# Side-chain chemistry at the interface of a minibinder and a bacterial phosphatase

## The starting interface

The starting design is an 82-residue minibinder that lays its N-terminal loop and two helices against bacterial D,D-heptose 1,7-bisphosphate phosphatase.

Target: MQNKAVFFDRDGTLNVDVHYLHDPADFVWIEGAMDAIRWANVHDYLVVVVTNQSGIARGYYDEAAVHRLHDWMNVQLAAYGAHIDAFYYCPHHAEGSVPAYRTMCDCRKPAPGMILRAIAEHNIDPAASVLFGDAASDVAAAEAAGVRGVCYTGGSLCACVQSALEHR

Starting design: MPEHATRFSGTLDQVEIILEAVLAQLKAGEVSPRTAYRQILQVNESPDFATGLVGDDIERYDADDLIELFREALREARRRKQ

The predicted pose of the binder on its target:
């Protein structure tokens, strides 16, 4: 049996975008973001984050910092009755300062690589799934993976998610 | 190019916080067994916690089974902290 998923962009969708966010002390949840995750949990969606993290390629923080922030997010969510099932990130950028991450890749959105990997690893039905993100590159990545993309433009993220999924 | 995924690597303190919250939610009927099972699978990815307590058959656990699993997991996390 395949799973259905809600994919979320992180910066600008789940959290306020403060550019190169990596420290939990700077993390601020977007209005309705925790509620949106919880709503998806109780409606049997897997919740998957797909995020470009070019700060790694620029040397501003490392992969360990991203892992720690994502662990911290799930601790916060657990107290709220919510849970993110998986996180995928792209550490690459063609113009990065760190040679190991200075490359063209197929995972940096708008390329669909992170979404395709999540689909394969979690047995996700892309036709039953939806991505929410605040940028055109998010929607493009979703559509390239066969997943409906919805642009979040402000207000309650939970209202956005419910509107998109309850009218199907 | 390799795609990077975050596996849960939280500390035993973070594992304990998650287990306590979800156990309370299971007892209150506020989390589905399937969601709770995925959460314990995820915390079991922590190098500090990884145990043989968690099975792979998510569709066979009911709430009572998961309450017992979470109690045992929580006891183990607390033991390892000592």
């Amino acid at each position: 049996m395949q799973n259905k998923a809600v994919f979320f962009d992180r910066d600008g969708t789940l959290n306020v975008d403060v550019h190169y966010l990596h420290d939990p002390a700077d993390f601020v949840w977007i209005e309705g973001a925790m509620d949106a995750i919880r709503w998806a949990n109780v409606h049997d969606y897997l919740v998957v984050v797909v995020t470009n993290q070019s700060g790694i390629a620029r040397g501003y923080y490392d992969e360990a910092a991203v892992h720690r922030l994502h662990d911290w997010m799930n601790v916060q969510l657990a107290a709220y009755g919510a849970h993110i099932d998986a996180f995928y990130y792209c550490p690459h950028h063609a113009e990065g300062s760190v040679p190991a991450y200075r490359t063209m890749c197929d995972c940096r959105k708008p390329a669909p690589g992170m979404i395709l990997r999540a689909i394969a690893e979690h047995n996700i039905d892309p036709a039953a799934s939806v991505l929410f993100g605040d940028a055109a590159s998010d929607v493009a990545a979703a559509e390239a993976a066969g997943v409906r993309g919805v642009c979040y433009t402000g207000g309650s993220l939970c209202a956005c998610v419910q509107s998109a999924l309850e009218h199907r | 190019m390799p795609e990077h995924a975050t596996r849960f690597s939280g500390t035993l303190d973070q594992v304990e916080i998650i287990l306590e919250a979800v156990l309370a939610q299971l007892k209150a009927g506020e989390v589905s067994p399937r969601t709770a099972y995925r959460q314990i699978l995820q915390v079991n990815e922590s190098p500090d916690f990884a145990t043989g307590l968690v099975g792979d058959d998510i569709e066979r656990y009911d709430a009572d089974d998961l309450i017992e699993l979470f109690r045992e997991a929580l006891r183990e996390a607390r033991r390892r902290k000592q």

The binder's loop pairs backbone to backbone with the target strand carrying F87 and Y89, then crosses a target helix at H67, H70 and D71. Helix 1 rests on target V75 and A78, while helix 2 reaches target N3, L46 and the stretch from H83 to D85.

All structures and binding effects described here are computed, and none has been tested by experiment. Each design applies swaps, numbered by binder position, to the best sequence so far, called the incumbent.

## Helix 1 and the N-terminal loop

The binder with A to R at position 21 and Q to M at position 25 is predicted to underperform the incumbent. In helix 1, A21 lies against target A78, and Q25 hydrogen-bonds to that residue's backbone. Arginine may crowd the site and methionine cannot donate the bond, but the variant cannot be placed reliably enough to check either idea.

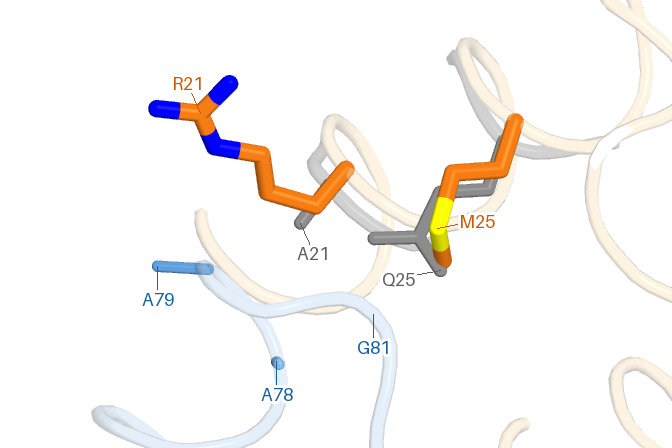
A to R at position 21 and Q to M at position 25 near target A78, A79 and G81, with old side chains gray, new ones orange and target residues blue. Here and below, any dashes link polar atoms that lie close in one sampled model; a bond that most other predictions lack is treated as absent in the text.

Carrying H to F at position 4 and T to N at position 35, the binder is expected to bind far better than the incumbent. F4 keeps the histidine's backbone bond to target Y89 and its packing against Y89 and P91, and also reaches E63 and H92. In helix 2, where threonine only grazes target N41, N35 bonds to that residue's backbone and rests on H83. Binder Q42 loses its bond to target N74. A more hydrophobic ring and a longer polar side chain could each contribute, and both are carried forward in the new incumbent.

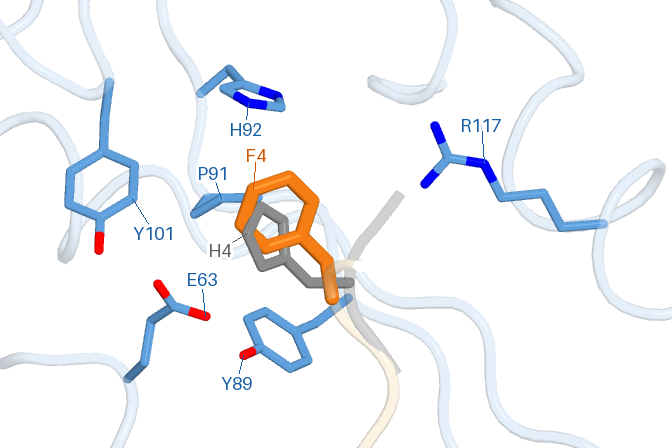
H to F at position 4 among target E63, Y89, P91 and H92.

Swapping A to R at position 5 and A to V at position 77 makes predicted binding essentially no different. Arginine lies on target Y88 as alanine does, and position 77, in helix 3, has no lasting target contact with either residue. Binder E3 also comes close to the like-charged target E121. The incumbent stays.

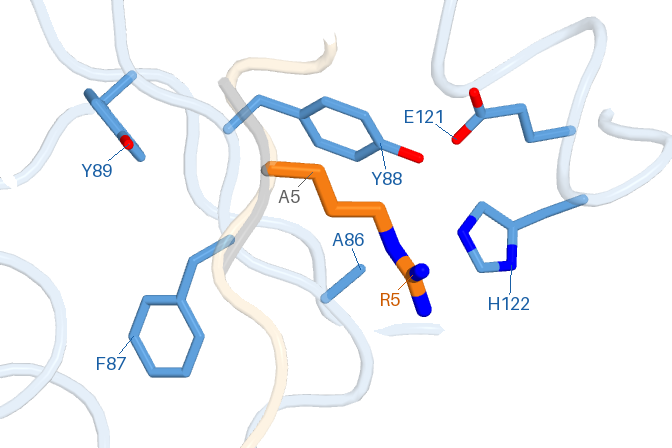
A to R at position 5 near target Y88 and E121.

## The loop across target H67, H70 and D71

When binding is modelled for T to M at position 6 with I to T at position 18, the result is a large loss relative to the incumbent. T6 hydrogen-bonds to target H70 and nestles against H67, H70 and F87, while I18 covers target V75 and A78. The swaps remove a hydroxyl from a polar site and put one on a nonpolar patch. Either could be costly, though the variant's placement is too uncertain to tell.

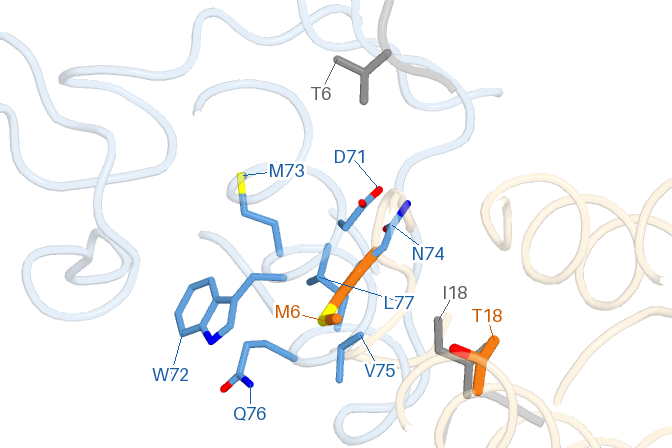
T to M at position 6 and I to T at position 18, with the variant overlaid on the earlier design's pose near target D71, N74 and V75.

The binder with T to Y at position 6 and S to R at position 9 is predicted to match the incumbent. Tyrosine keeps the backbone pairing with target F87 and trades the hydrogen bond to H70 for bonds to D71. R9 gives up serine's side-chain bond to target D71, keeps the backbone one and leans on H67. Position 6 evidently has room for a large residue, and the polar exchanges may balance out. The incumbent is retained.

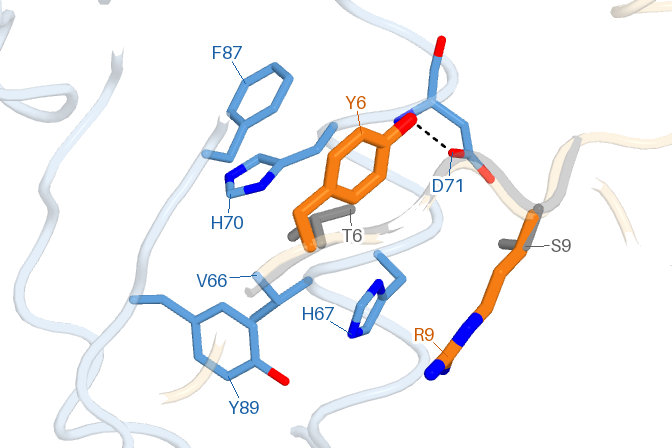
T to Y at position 6 and S to R at position 9 beside target H67, H70, D71 and F87.

Carrying F to Y at position 4 and F to N at position 8, the binder is expected to bind far worse than the incumbent. F4 sits among target E63, Y89, P91 and H92, and F8 lies against target D71. Both sites become more polar, but no dependable model of the complex emerges to show which change matters.

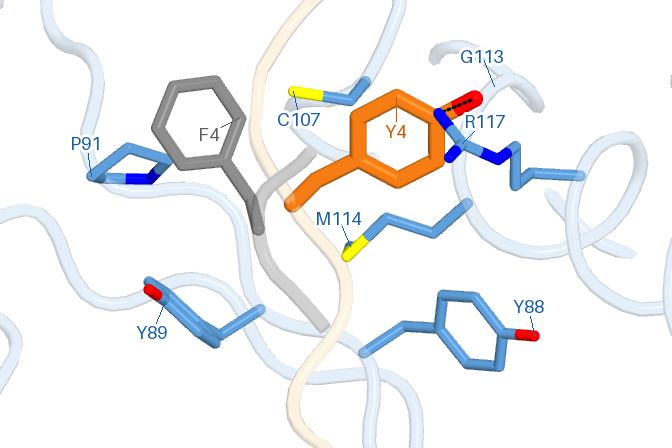
F to Y at position 4 near target Y89, P91 and R117.

Swapping R to K at position 7 and F to I at position 8 makes predicted binding much weaker. The arginine's faint contact with target H67 and D71 disappears, and isoleucine only brushes D71. The binder shifts, with T6 losing target H70 and S9 losing its side-chain bond to D71, although helix 2 gains contacts with target N41 and N74. The original pair may help hold the loop in position.

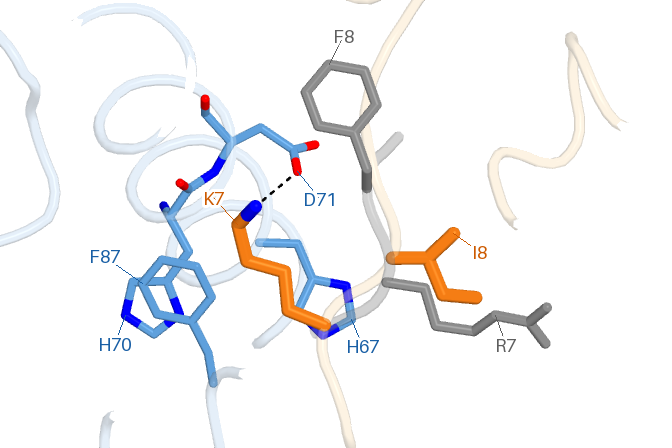
R to K at position 7 and F to I at position 8 near target H67, H70 and D71.

Modelled binding for F to M at position 8 with R to K at position 38 shows a loss relative to the incumbent. Methionine, too, scarcely reaches target D71. In helix 2, K38 exchanges the arginine's packing on target L46 for a salt bridge with D85, while binder A21 and R34 lose target A78 and N3, respectively. The new charge pair apparently does not cover these losses.

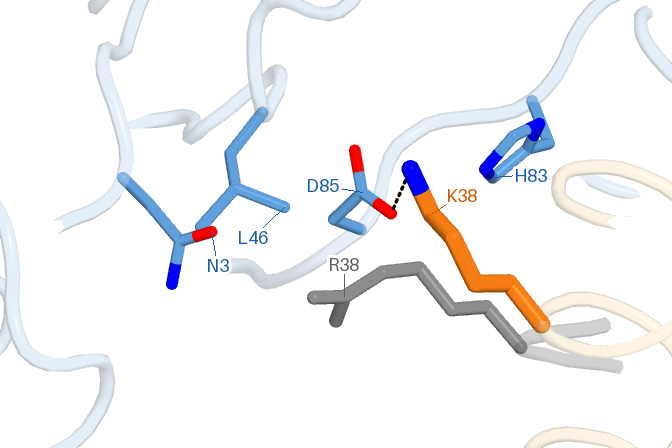
R to K at position 38 among target N3, L46, H83 and D85.

The binder with T to Q at position 6 and S to E at position 9 is predicted to perform on a level with the incumbent. Q6 keeps the bonds to target H70 and F87 and adds others to D71 and the H67 backbone. E9 turns its side chain from target D71 to H67 but retains the backbone bond, and binder F4 loses target E63. The richer polar network brings no net gain, so the incumbent stands.

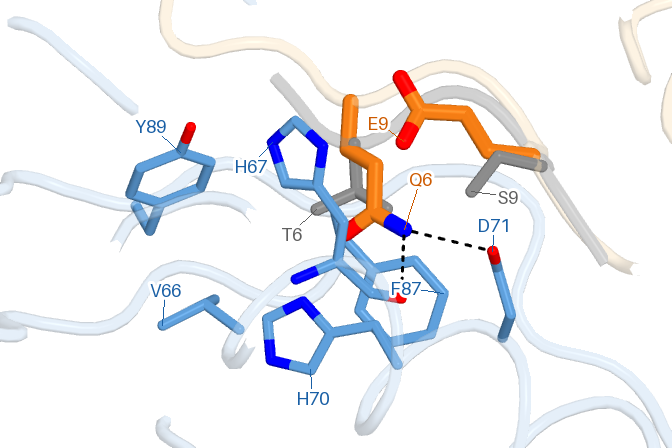
T to Q at position 6 and S to E at position 9 beside target H67, H70 and D71.

Carrying T to Q at position 6 and F to N at position 8, the binder is expected to bind far worse than the incumbent. Q6 makes the same hydrogen bonds as in the preceding design, while N8 has almost no contact with target D71. Because Q6 is tolerated there, albeit alongside E9, suspicion falls on position 8. Its aromatic ring may both cover the target surface and brace the loop.

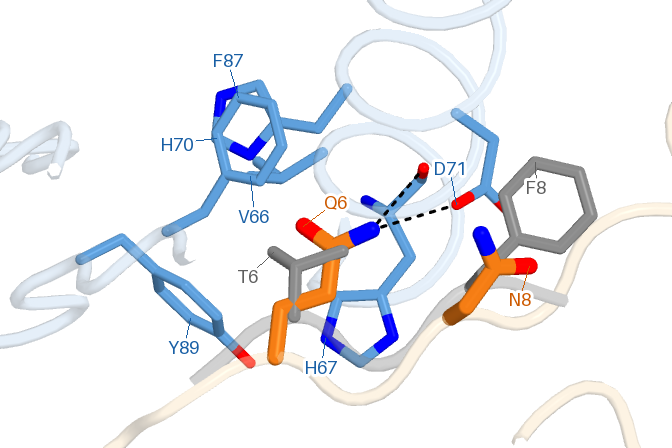
T to Q at position 6 and F to N at position 8 near target H67, H70, D71 and F87.

## The loop near target Y88 and E121

Swapping R to Y at position 7 and Q to V at position 14 makes predicted binding much weaker. Y7 leaves the vicinity of target H67 and D71 to hydrogen-bond with E121. V14 still rests on target V75, but binder I17 no longer does, and helix 2 gains polar contacts with target D44 and N74. Loosened packing of helix 1 may contribute, though the contacts do not account for so large a loss.

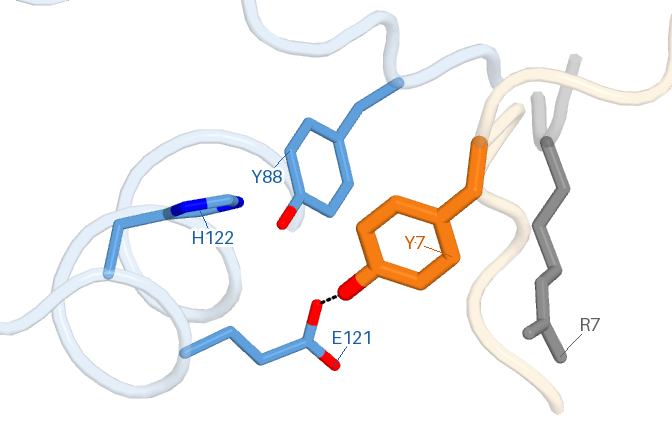
R to Y at position 7 near target Y88, E121 and H122.

For A to Q at position 5 with T to S at position 6, the computed result is a gain in binding over the incumbent. Q5 keeps alanine's contact with target Y88, lies along R117, hydrogen-bonds to E121 and bonds through its backbone to H67. S6 preserves threonine's contacts, and the backbone of binder M1 gains a bond to target R117. A neutral amide plausibly suits a site flanked by opposite charges, although serine may also help by letting the loop settle. Both swaps pass into the new incumbent.

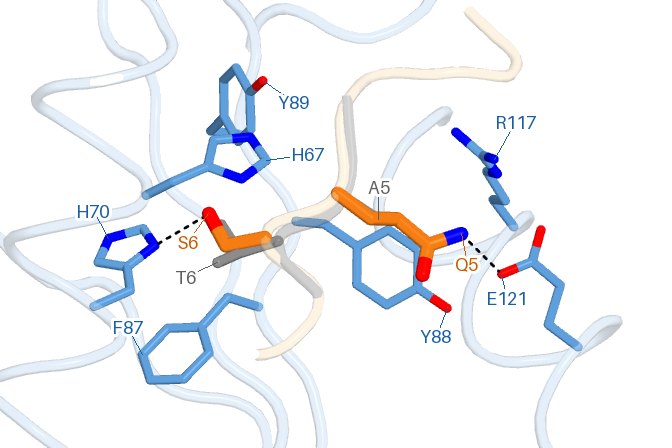
T to S at position 6 and A to Q at position 5 near target H70, Y88, R117 and E121.

The binder with Q to R at position 5 and Q to M at position 39 is predicted to fall far short of the incumbent. R5 stays on target Y88 and forms a salt bridge with E121, but loses H67 and R117, whose positive charge may repel it. In helix 2, M39 keeps target H83 and adds A78. Binder M1, A21 and R34 lose target R117, A78 and N3, respectively, so the cost may be spread across the interface.

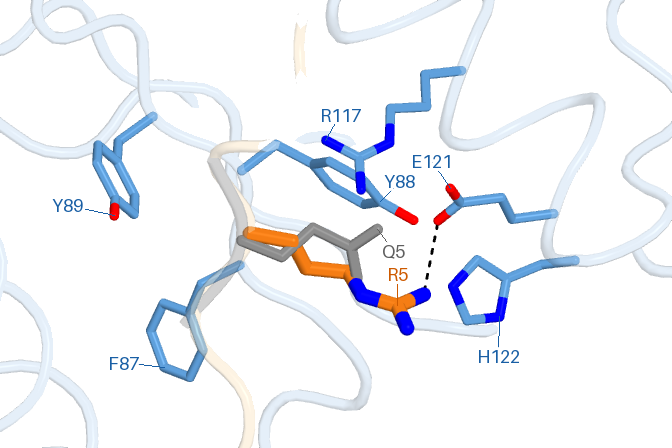
Q to R at position 5 near target Y88, R117 and E121.

## The helices and their loop partners

Carrying Q to M at position 39 and R to A at position 75, the binder is expected to bind worse than the incumbent. Position 75, in helix 3, makes no sustained target contact before or after. M39 again reaches target A78 as well as H83, while binder A21, R34 and R38 lose their partners. Methionine may displace its neighbors, though an effect of A75 on the fold cannot be excluded.

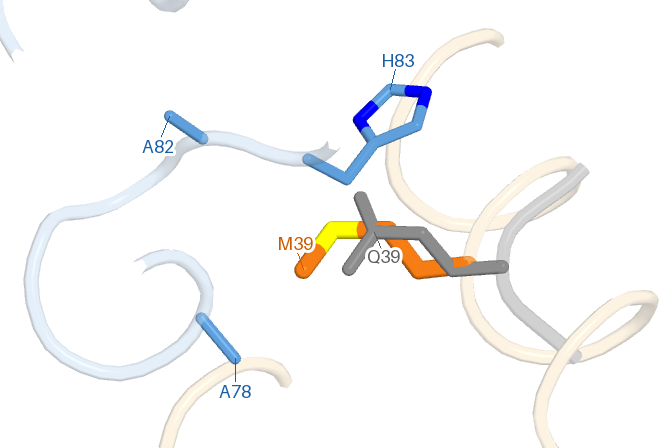
Q to M at position 39 beside target A78, A82 and H83.

Swapping S to T at position 6 and Q to I at position 42 makes predicted binding much weaker. T6 reproduces serine's contacts. I42 rests on target H83 but cannot replace glutamine's hydrogen bonds to the backbone of I84 and D85. Binder M1, A21 and R34 lose their original contacts, although Q5, R34 and N35 find new ones. The unsatisfied target backbone is a likely cost, but the threonine may share responsibility.

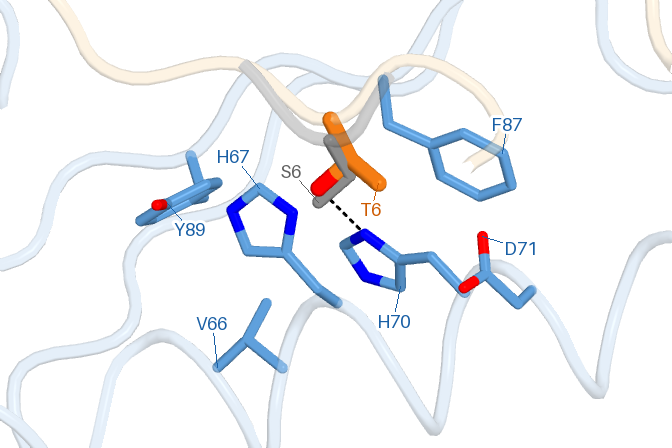
S to T at position 6 near target H67, H70 and F87.

When binding is computed for Q to R at position 5 with Q to D at position 14, the result is a loss relative to the incumbent. R5 again gains the salt bridge with target E121 at the expense of H67 and R117. D14 still touches target V75, but places a charge against a nonpolar side chain. Either change could explain the decline.

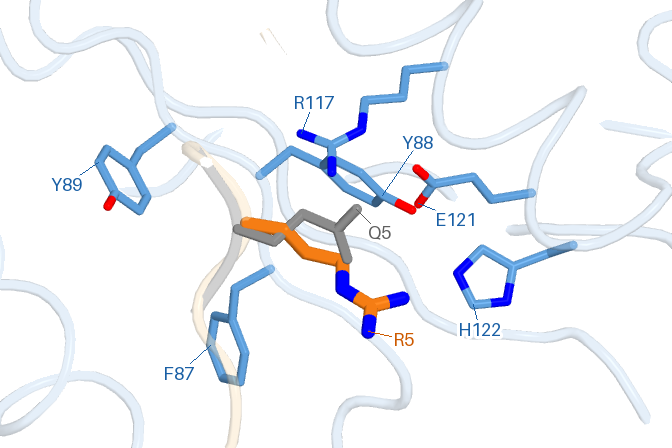
Q to R at position 5 beside target Y88, R117 and E121.

The binder with Q to R at position 5 and Q to I at position 42 is predicted to underperform the incumbent. R5 makes the same exchange, and I42 again forfeits the backbone bonds to target I84 and D85. Helix 2 slips off target N3 and L46 toward D44, N41 and H83, and binder A21 leaves target A78. The results favor both glutamines, although neither is replaced alone.

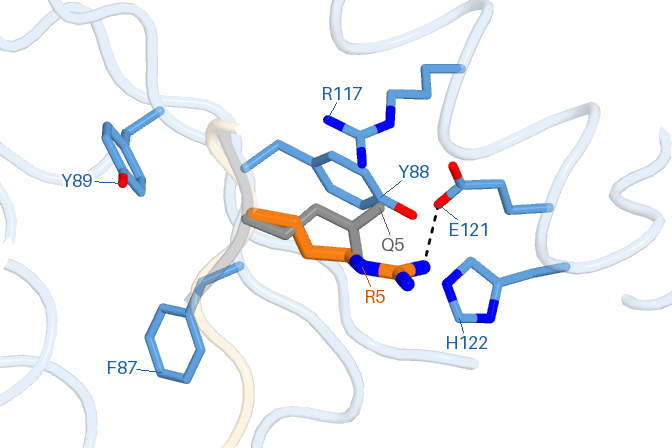
Q to R at position 5 near target F87, Y88, R117 and E121.

Carrying E to D at position 3 and I to V at position 18, the binder is expected to bind worse than the incumbent. D3 forms a salt bridge with target R117, which glutamate only skims, but binder M1 loses its bond to that arginine. Binder Q42 regains target N74. V18 still meets target V75 and A78, though with one carbon fewer it may fill the patch less well.

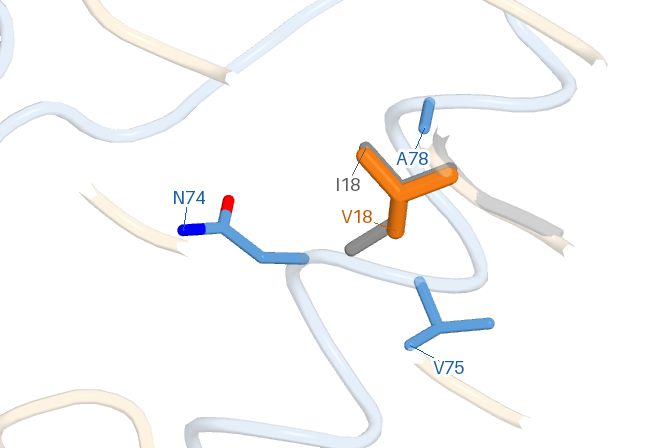
I to V at position 18 near target N74, V75 and A78.

## What the target asks of a binder

The best design overall combines H to F at position 4, A to Q at position 5, T to S at position 6 and T to N at position 35. Its modelled interface is confident, and it is predicted to bind far better than the starting design.

Final design: MPEFQSRFSGTLDQVEIILEAVLAQLKAGEVSPRNAYRQILQVNESPDFATGLVGDDIERYDADDLIELFREALREARRRKQ

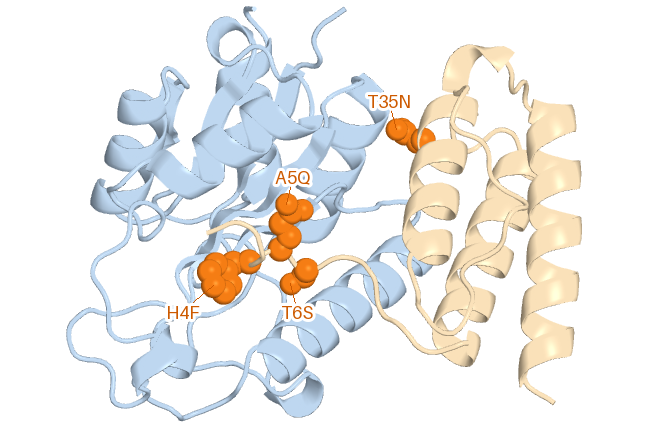
The final complex, with the target pale blue, the binder pale orange and the side chains that differ from the start as orange spheres.

Because the swaps come in pairs, each preference remains an inference. The predictions favor a loop that pairs with the target strand at F87 and Y89, with phenylalanine at position 4 against target Y89 and P91 and a neutral amide at position 5 between target R117 and E121. Position 6 suits a hydrogen-bonding side chain near target H70 and D71, with serine in the best design. Position 9 accepts either charge while its backbone bond to target D71 persists. Phenylalanine at position 8 appears important, since every design replacing it has weaker predicted binding.

On the helices, the models favor a small residue at position 21 and isoleucine at position 18 over target V75 and A78. They also favor amides at positions 35 and 42 that bond to the target backbone, and glutamine over methionine at position 39. The changes to avoid are those that remove such backbone bonds, put polar groups on the target's V75 patch, or gain a salt bridge at the expense of existing packing and hydrogen bonds.